Nanobody substitutions against a PemK/MazF family toxin

This site asked a binder to pair with exposed backbone, cover scattered hydrophobic side chains and accommodate acidic and basic residues lying close together. The target was a type II toxin-antitoxin system PemK/MazF family toxin from Neglectibacter timonensis, and the binder was a 121-residue nanobody. All structures and binding outcomes here were computed predictions, not experimental measurements.

Target sequence: MIDVTIQTGDMYWCDLGAGGDSDKIRKMRPVIVVKCEQNSTLAHVVPLTGNPHKPRNLRHITIMGYGLHKPSTTLIEQVCLVEKASLNGRIGSIRGTEELEQILTCLAQYFSPDAA

Starting nanobody: QVQLVETGGGSVQAGDSLTLSCAASERISSFNLIGWYRQVPGKEREPVAALLIARDATNYADSVEGRFTISRDNAKNTMYLRMSSLKPEDTAVYYCAAVRLTSSGTLRYYWGQGTQVTVSS

This is the structural model for those sequences.
């Protein structure tokens, strides 16, 4: 057995839908952990998409590699809280990279009074 | 100790079907997630299919969606991966996995030893 500590920058498949989707096939989405407290059952995550739709006033960071098989764009405005148990399959990690720094900076700006 | 044993791997032709089995030494319902990963030599192990136990929700890598199906039989403590319309790029060692969230908030992974699937054109 291998214990994996969930850390900021780690990427997982995550079930973000609680069953309200009318699609007959449920899909887990890849997510990046952006905040994870020790001894909590919860984590903050940002979803990734392979089909980027860039709203005019939002900056999305696109990453490739690190266990991803296609360019994947962060949807920082969809940051949400999930149970750690919903982090289903580890994809890889961007911990310690410029991409993670950029994503965290964009998140901080998004919540700033100057962000629009 | 949790043990996972894969069976059902082998060599097949493109377009064929194959079903992998993974027997667990504990009840499948005791885990948070069960799943299948695959690995090509020289690359990282990648997720293929997953089943979240609490909600019986499944998910698949884009490359296998519509072709592969994860399932389980709780009475036999066994999970399955039914693979249809196999392609040469599906050639890999396939691993079953079971995952439990610990009280300290870590993800505890249990792995099988792997079974080879080879798809010839």

Numbering is sequential along each chain and follows no antibody scheme. In the starting model, the binder's CDR3 loop ran along the target's N-terminal strand, CDR1 lay against target Ala85 and Asn88, and CDR2 reached target Asp15 and Met28. This design was the initial running best.

Alanine 50 to methionine with tyrosine 109 to tryptophan left the nanobody a weaker predicted binder. Ala50 in CDR2 had rested on target Asn88, while Tyr109 in CDR3 had paired with the backbone of target Ile2 and touched Val4. The candidate could not be placed reliably, and neither enlargement could be blamed separately.

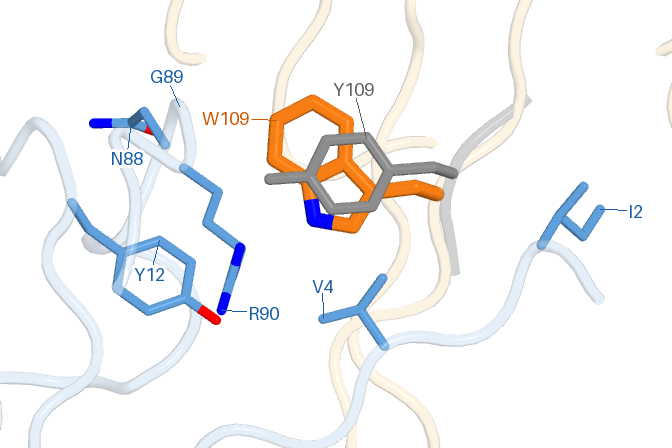
Tyrosine 109 to tryptophan near target Ile2 and Val4, with the old side chain gray, the new one orange and target residues blue. Throughout, dashed lines are the polar contacts of just the one model drawn; the discussion ignores those that don't recur across predictions.

With arginine 55 to aspartate in the sequence, predicted affinity was lower. This CDR2 arginine had formed a salt bridge with target Asp15, despite the nearby positive charge of target Arg26. The new pose was uncertain, but facing Asp15 with another acid plausibly cost more than any attraction to Arg26 repaid.

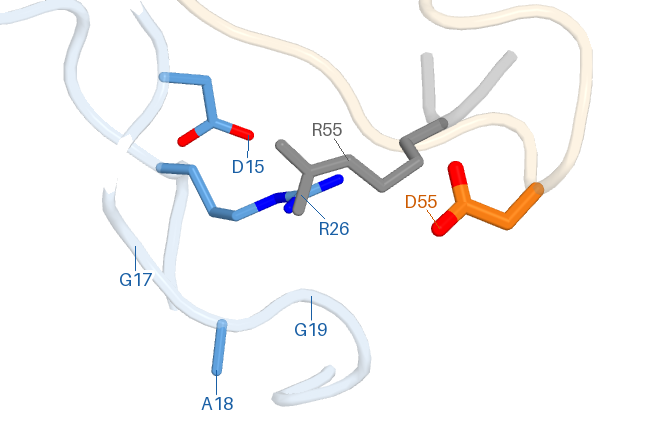
Arginine 55 to aspartate beside target Asp15 and Arg26.

Computationally, the candidate carrying arginine 108 to valine bound less favorably than the running best. Arg108 in CDR3 had lain against target Met1 and Asp3, forming a salt bridge with the latter. No dependable pose emerged, though a short, neutral valine could not have kept that charge pair.

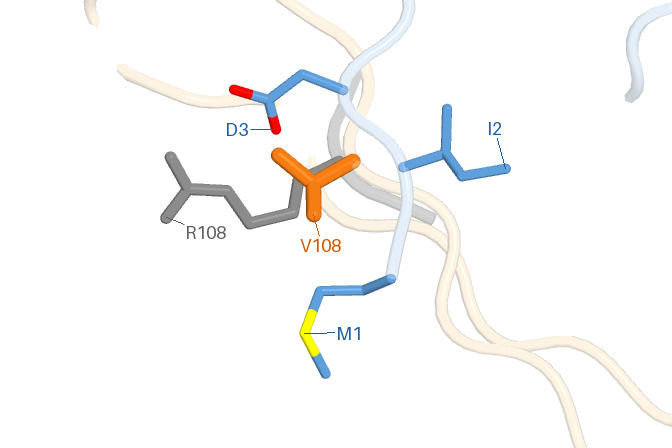
Arginine 108 to valine beside target Met1 and Asp3.

Under tyrosine 109 to glutamate, the modelled interface became weaker. The new contacts could not be established. Glutamate could in principle keep the backbone hydrogen bond to target Ile2, so the likelier problem was putting a charge where an aromatic ring had covered target Val4.

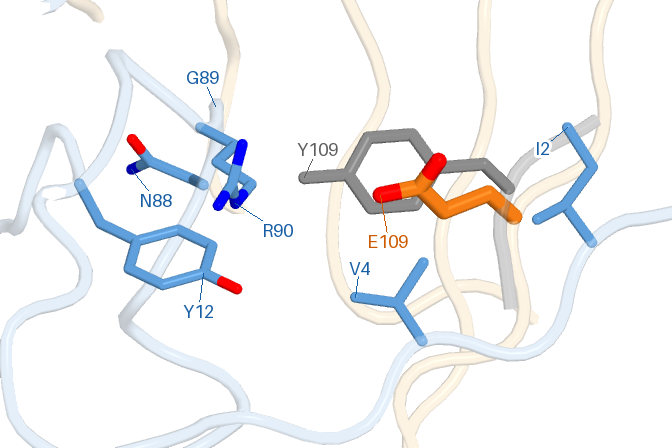
Tyrosine 109 to glutamate near target Ile2, Val4 and Arg90.

A basic substitution at the same position, tyrosine 109 to arginine, was predicted to weaken binding. Its geometry was also unresolved. With both charges disfavored, the surface around target Ile2 and Val4 seemed better suited to a neutral side chain.

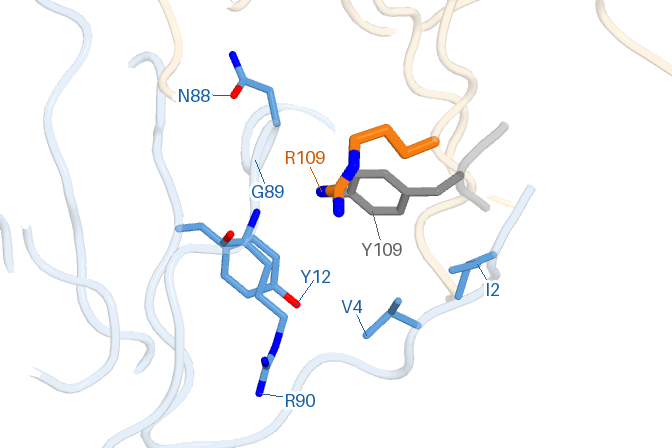
Tyrosine 109 to arginine near target Ile2, Val4 and Arg90.

When threonine 106 to tryptophan and tyrosine 109 to arginine were introduced together, predicted binding weakened. Thr106 in CDR3 had only grazed target Asp3, Val4 and Thr5, and the candidate had no trustworthy pose. Arg109 had already been unfavorable alone, so this showed only that tryptophan did not rescue it.

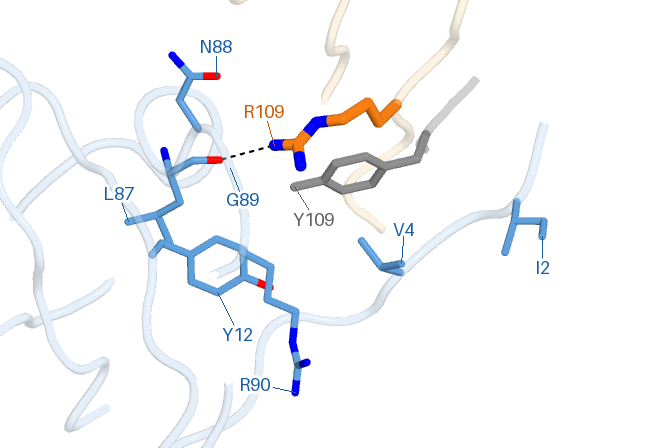
Tyrosine 109 to arginine in the double substitution, near target Ile2, Val4 and Leu87.

Arginine 55 to tryptophan with threonine 58 to aspartate made a weaker binder in the calculation. The pair removed the charge that had engaged target Asp15 and added an acid where CDR2 had brushed target Arg26 and Met28. The new arrangement was uncertain, and the two effects could not be separated.

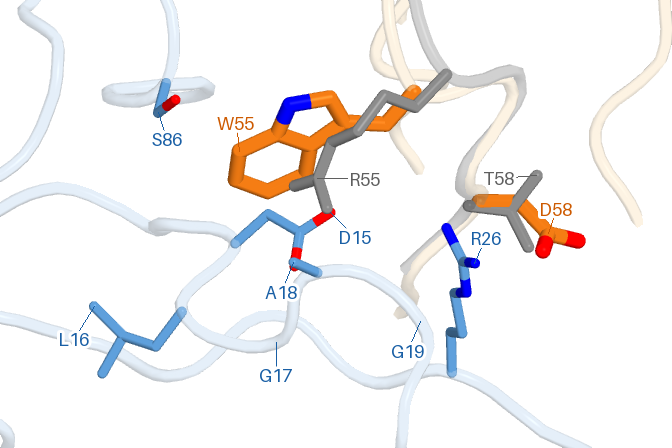
Arginine 55 to tryptophan and threonine 58 to aspartate, overlaid on the earlier pose near target Asp15 and Arg26.

Once glycine 105 to tryptophan was in place, computed affinity fell. This CDR3 glycine had made only glancing contact with target Ile6, Ser40 and Lys84. The loop may have needed its small size or flexibility, but without a reliable pose the contacts gave no explanation.

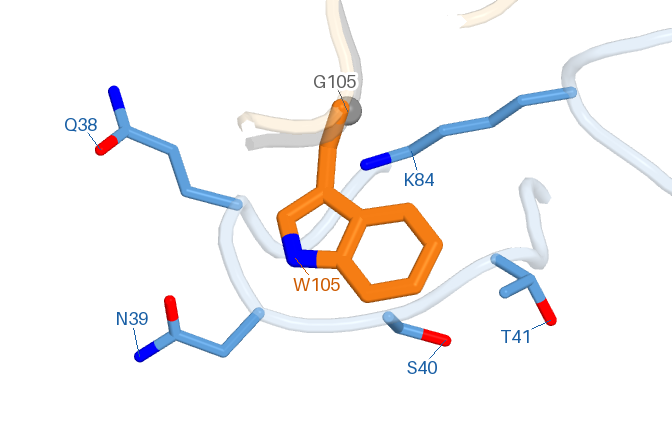
Glycine 105 to tryptophan near target Ser40, Thr41 and Lys84.

The candidate carrying leucine 107 to glutamate compared unfavorably with the running best in predicted binding. Leu107 in CDR3 had paired with the backbone of target Val4 and nestled against Ile6. Glutamate could not be located with confidence, but burying its charge in this hydrophobic spot would probably be costly.

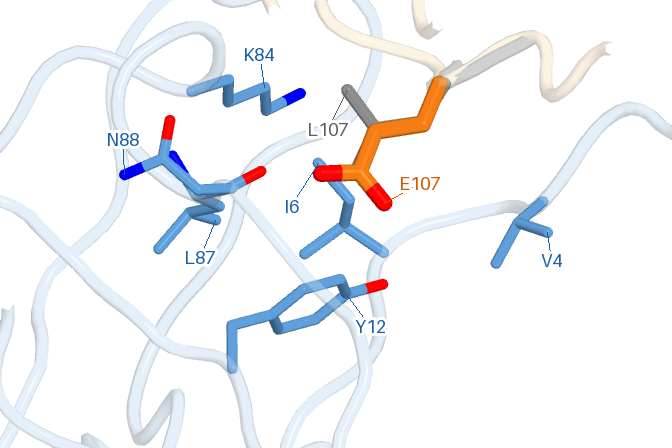
Leucine 107 to glutamate, overlaid on the earlier pose near target Val4 and Ile6.

With alanine 50 to tyrosine, the predicted interface grew weaker. The alanine's methyl group had already reached target Asn88, suggesting little room for a ring. Crowding would also fit the earlier methionine candidate, although neither gave a pose firm enough to confirm it.

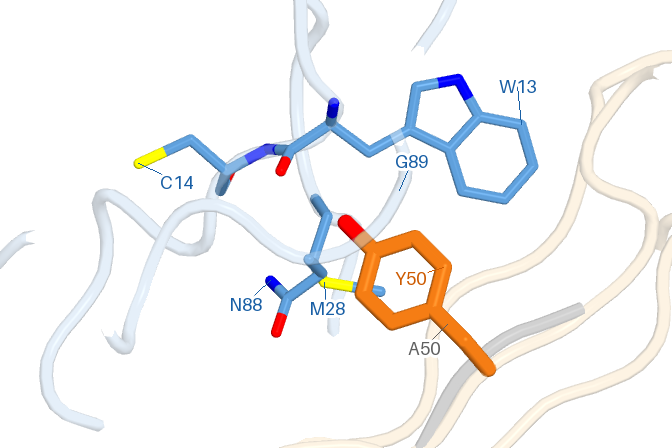
Alanine 50 to tyrosine, overlaid on the earlier pose near target Trp13, Met28 and Asn88.

A hydrophobic substitution, tyrosine 109 to valine, weakened computed binding. The binder's placement was again doubtful. Being neutral and nonpolar was apparently insufficient beside target Val4, and tyrosine's reach and flat shape may have mattered too.

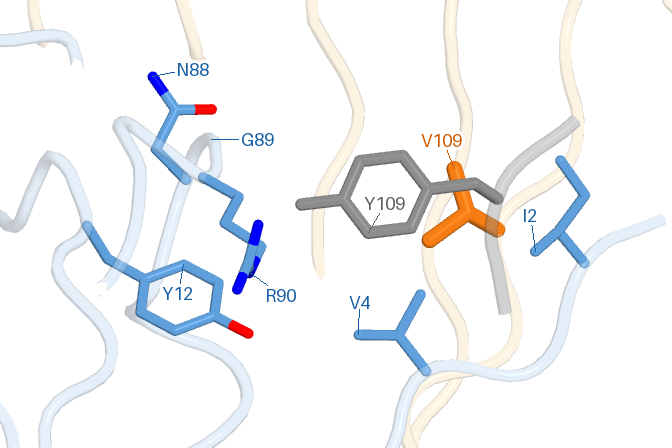
Tyrosine 109 to valine near target Ile2, Val4 and Tyr12.

When arginine 108 to lysine entered the running best, binding was predicted to weaken. Lysine kept the positive charge, but its contacts remained undetermined. Together with the valine result, this suggested that target Met1 and Asp3 favored arginine's longer reach and broad guanidinium group.

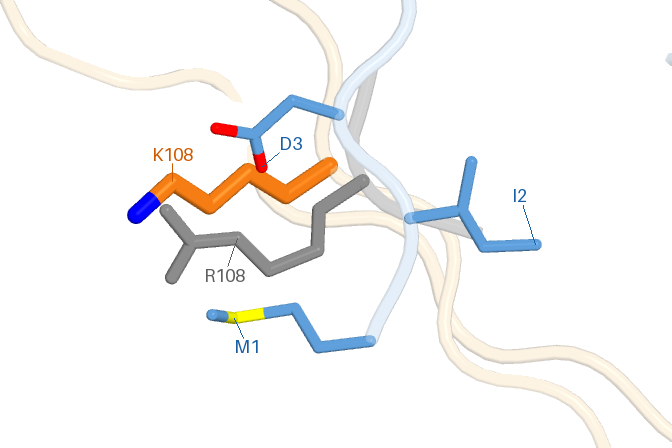
Arginine 108 to lysine beside target Met1 and Asp3.

Arginine 55 to glycine with tyrosine 110 to glutamate gave a weaker predicted binder. The pair removed both the salt-bridge partner of target Asp15 and the CDR3 ring that had covered target Met1. Either loss could have mattered, and no credible pose was found. The starting design was still the running best.

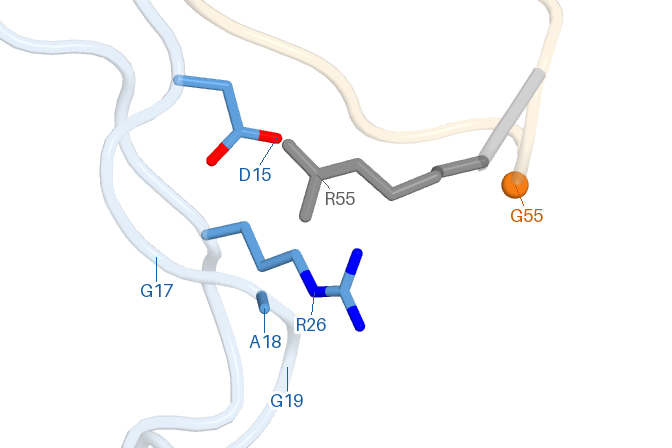
Arginine 55 to glycine, overlaid on the earlier pose near target Asp15 and Arg26.

Once leucine 33 to arginine was in the sequence, predicted affinity was higher. Leu33 in CDR1 had simply leaned on target Asn88. Arginine packed against target Ala85 and Asn88, hydrogen-bonded to the backbone of Ala85, Leu87 and Asn88, and also bonded to the Asn88 side chain. Backbone carbonyls accept hydrogen bonds that leucine cannot offer, which probably explained the gain. Elsewhere, binder Leu52 met target Ala85, binder Asn59 bonded to target Asp15, and binder Glu65 touched target Ile25. Arg33 was carried forward.

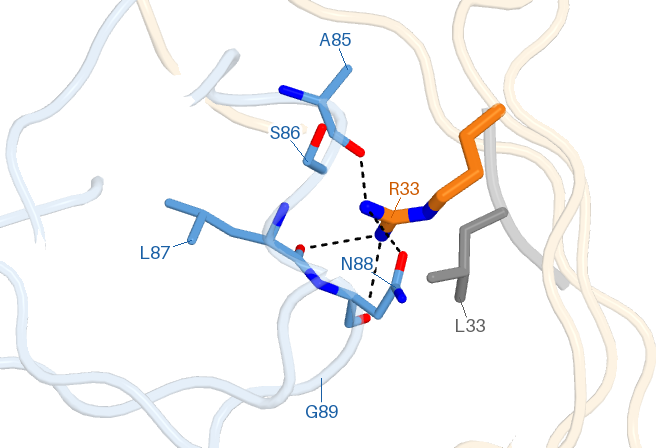
Leucine 33 to arginine beside target Ala85, Leu87 and Asn88.

Computationally, the candidate carrying alanine 57 to arginine and arginine 100 to histidine bound more favorably than the running best. Ala57 in CDR2 had scarcely reached target Arg26. Arginine lay against that residue despite their like charges and formed a salt bridge with target Asp15. Binder Asn59 lost its bond to Asp15, while binder Arg55 gained contact with target Glu83. Position 100 in CDR3 had no steady target contact before or after, so the new bridge was a plausible contributor, but neither substitution was tested alone. Both were kept.

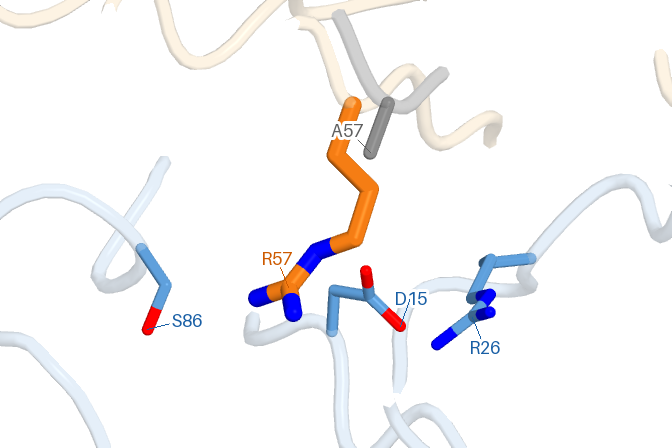
Alanine 57 to arginine beside target Asp15 and Arg26.

Under asparagine 59 to serine, the predicted interface became much stronger. Both CDR2 side chains touched target Asp15, Arg26 and Met28, but serine gave up a hydrogen bond to target Asn88, and binder Glu65 lost its salt bridge with target Lys27. These contacts did not explain so large a gain. Perhaps the smaller residue let its neighbors settle more comfortably. Ser59 joined the running best.

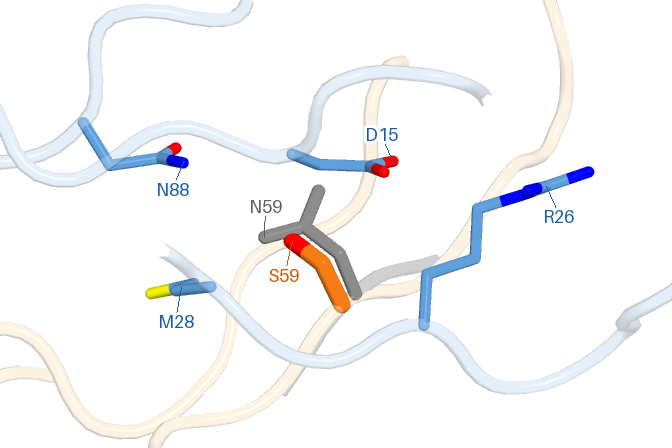
Asparagine 59 to serine among target Asp15, Arg26, Met28 and Asn88.

An aromatic substitution there, serine 59 to tyrosine, was predicted to weaken binding greatly. Tyrosine still touched target Asp15 and Arg26 but lost Met28, and binder Arg57 lost its bridge to Asp15. New CDR3 contacts with target Val4 and Lys84 did not compensate. The ring probably disturbed a tight site, consistent with serine also outperforming asparagine. Serine stayed.

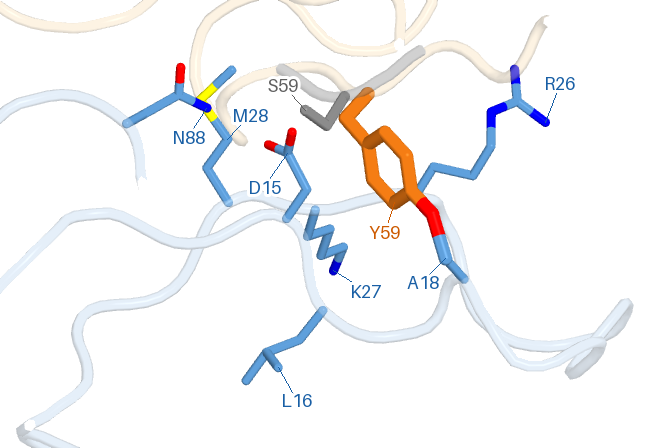
Serine 59 to tyrosine among target Asp15, Arg26 and Met28.

When threonine 106 to leucine was introduced, computed binding was essentially unchanged. Leucine kept the contact with target Thr5 and added one with Asp3. Nonpolar contact with these polar residues presumably offered little, and threonine was retained.

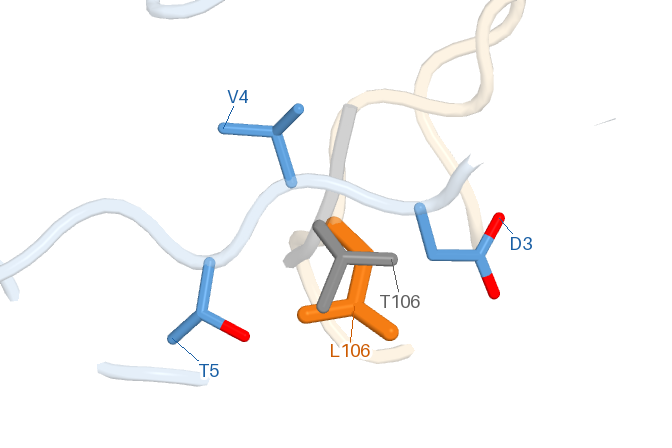
Threonine 106 to leucine beside target Asp3, Val4 and Thr5.

Leucine 52 to asparagine left the nanobody an about equally good predicted binder. This CDR2 position traded packing against target Ala85 for a hydrogen bond to target Glu83. The two interactions seemed similar in value, and leucine remained.

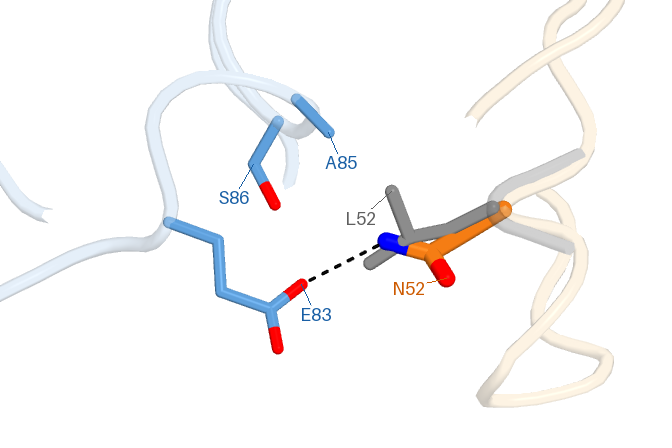
Leucine 52 to asparagine beside target Glu83 and Ala85.

The best design overall combined leucine 33 to arginine, alanine 57 to arginine, asparagine 59 to serine and arginine 100 to histidine. It was predicted to bind far better than the start, with a confidently modelled interface.

Final nanobody: QVQLVETGGGSVQAGDSLTLSCAASERISSFNRIGWYRQVPGKEREPVAALLIARDRTSYADSVEGRFTISRDNAKNTMYLRMSSLKPEDTAVYYCAAVHLTSSGTLRYYWGQGTQVTVSS

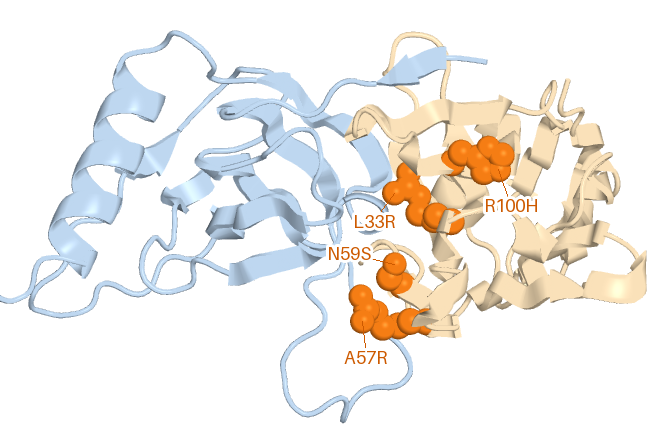
The final complex, with the target pale blue, the binder pale orange and the substituted side chains as orange spheres.

The predictions favored a CDR3 that paired its backbone with target Ile2 and Val4 and kept its original side chains along that strand. Binder Leu107 supplied hydrophobic packing on target Ile6, binder Arg108 bridged to target Asp3, and binder Tyr109 and Tyr110 covered target Val4 and Met1, respectively. They also favored a long hydrogen-bond donor, arginine, at binder position 33 for the target backbone around Ala85 to Asn88. In CDR2, the best model placed Arg57 against target Asp15 and Arg55 in a salt bridge with target Glu83, with a small serine at position 59. Binder positions 52 and 106 tolerated asparagine and leucine, respectively.

The predictions argued against bulk at binder positions 50, 59 and 105, acids at 55 and 107, and every replacement tried for Arg108 or Tyr109, including one that preserved the arginine's charge.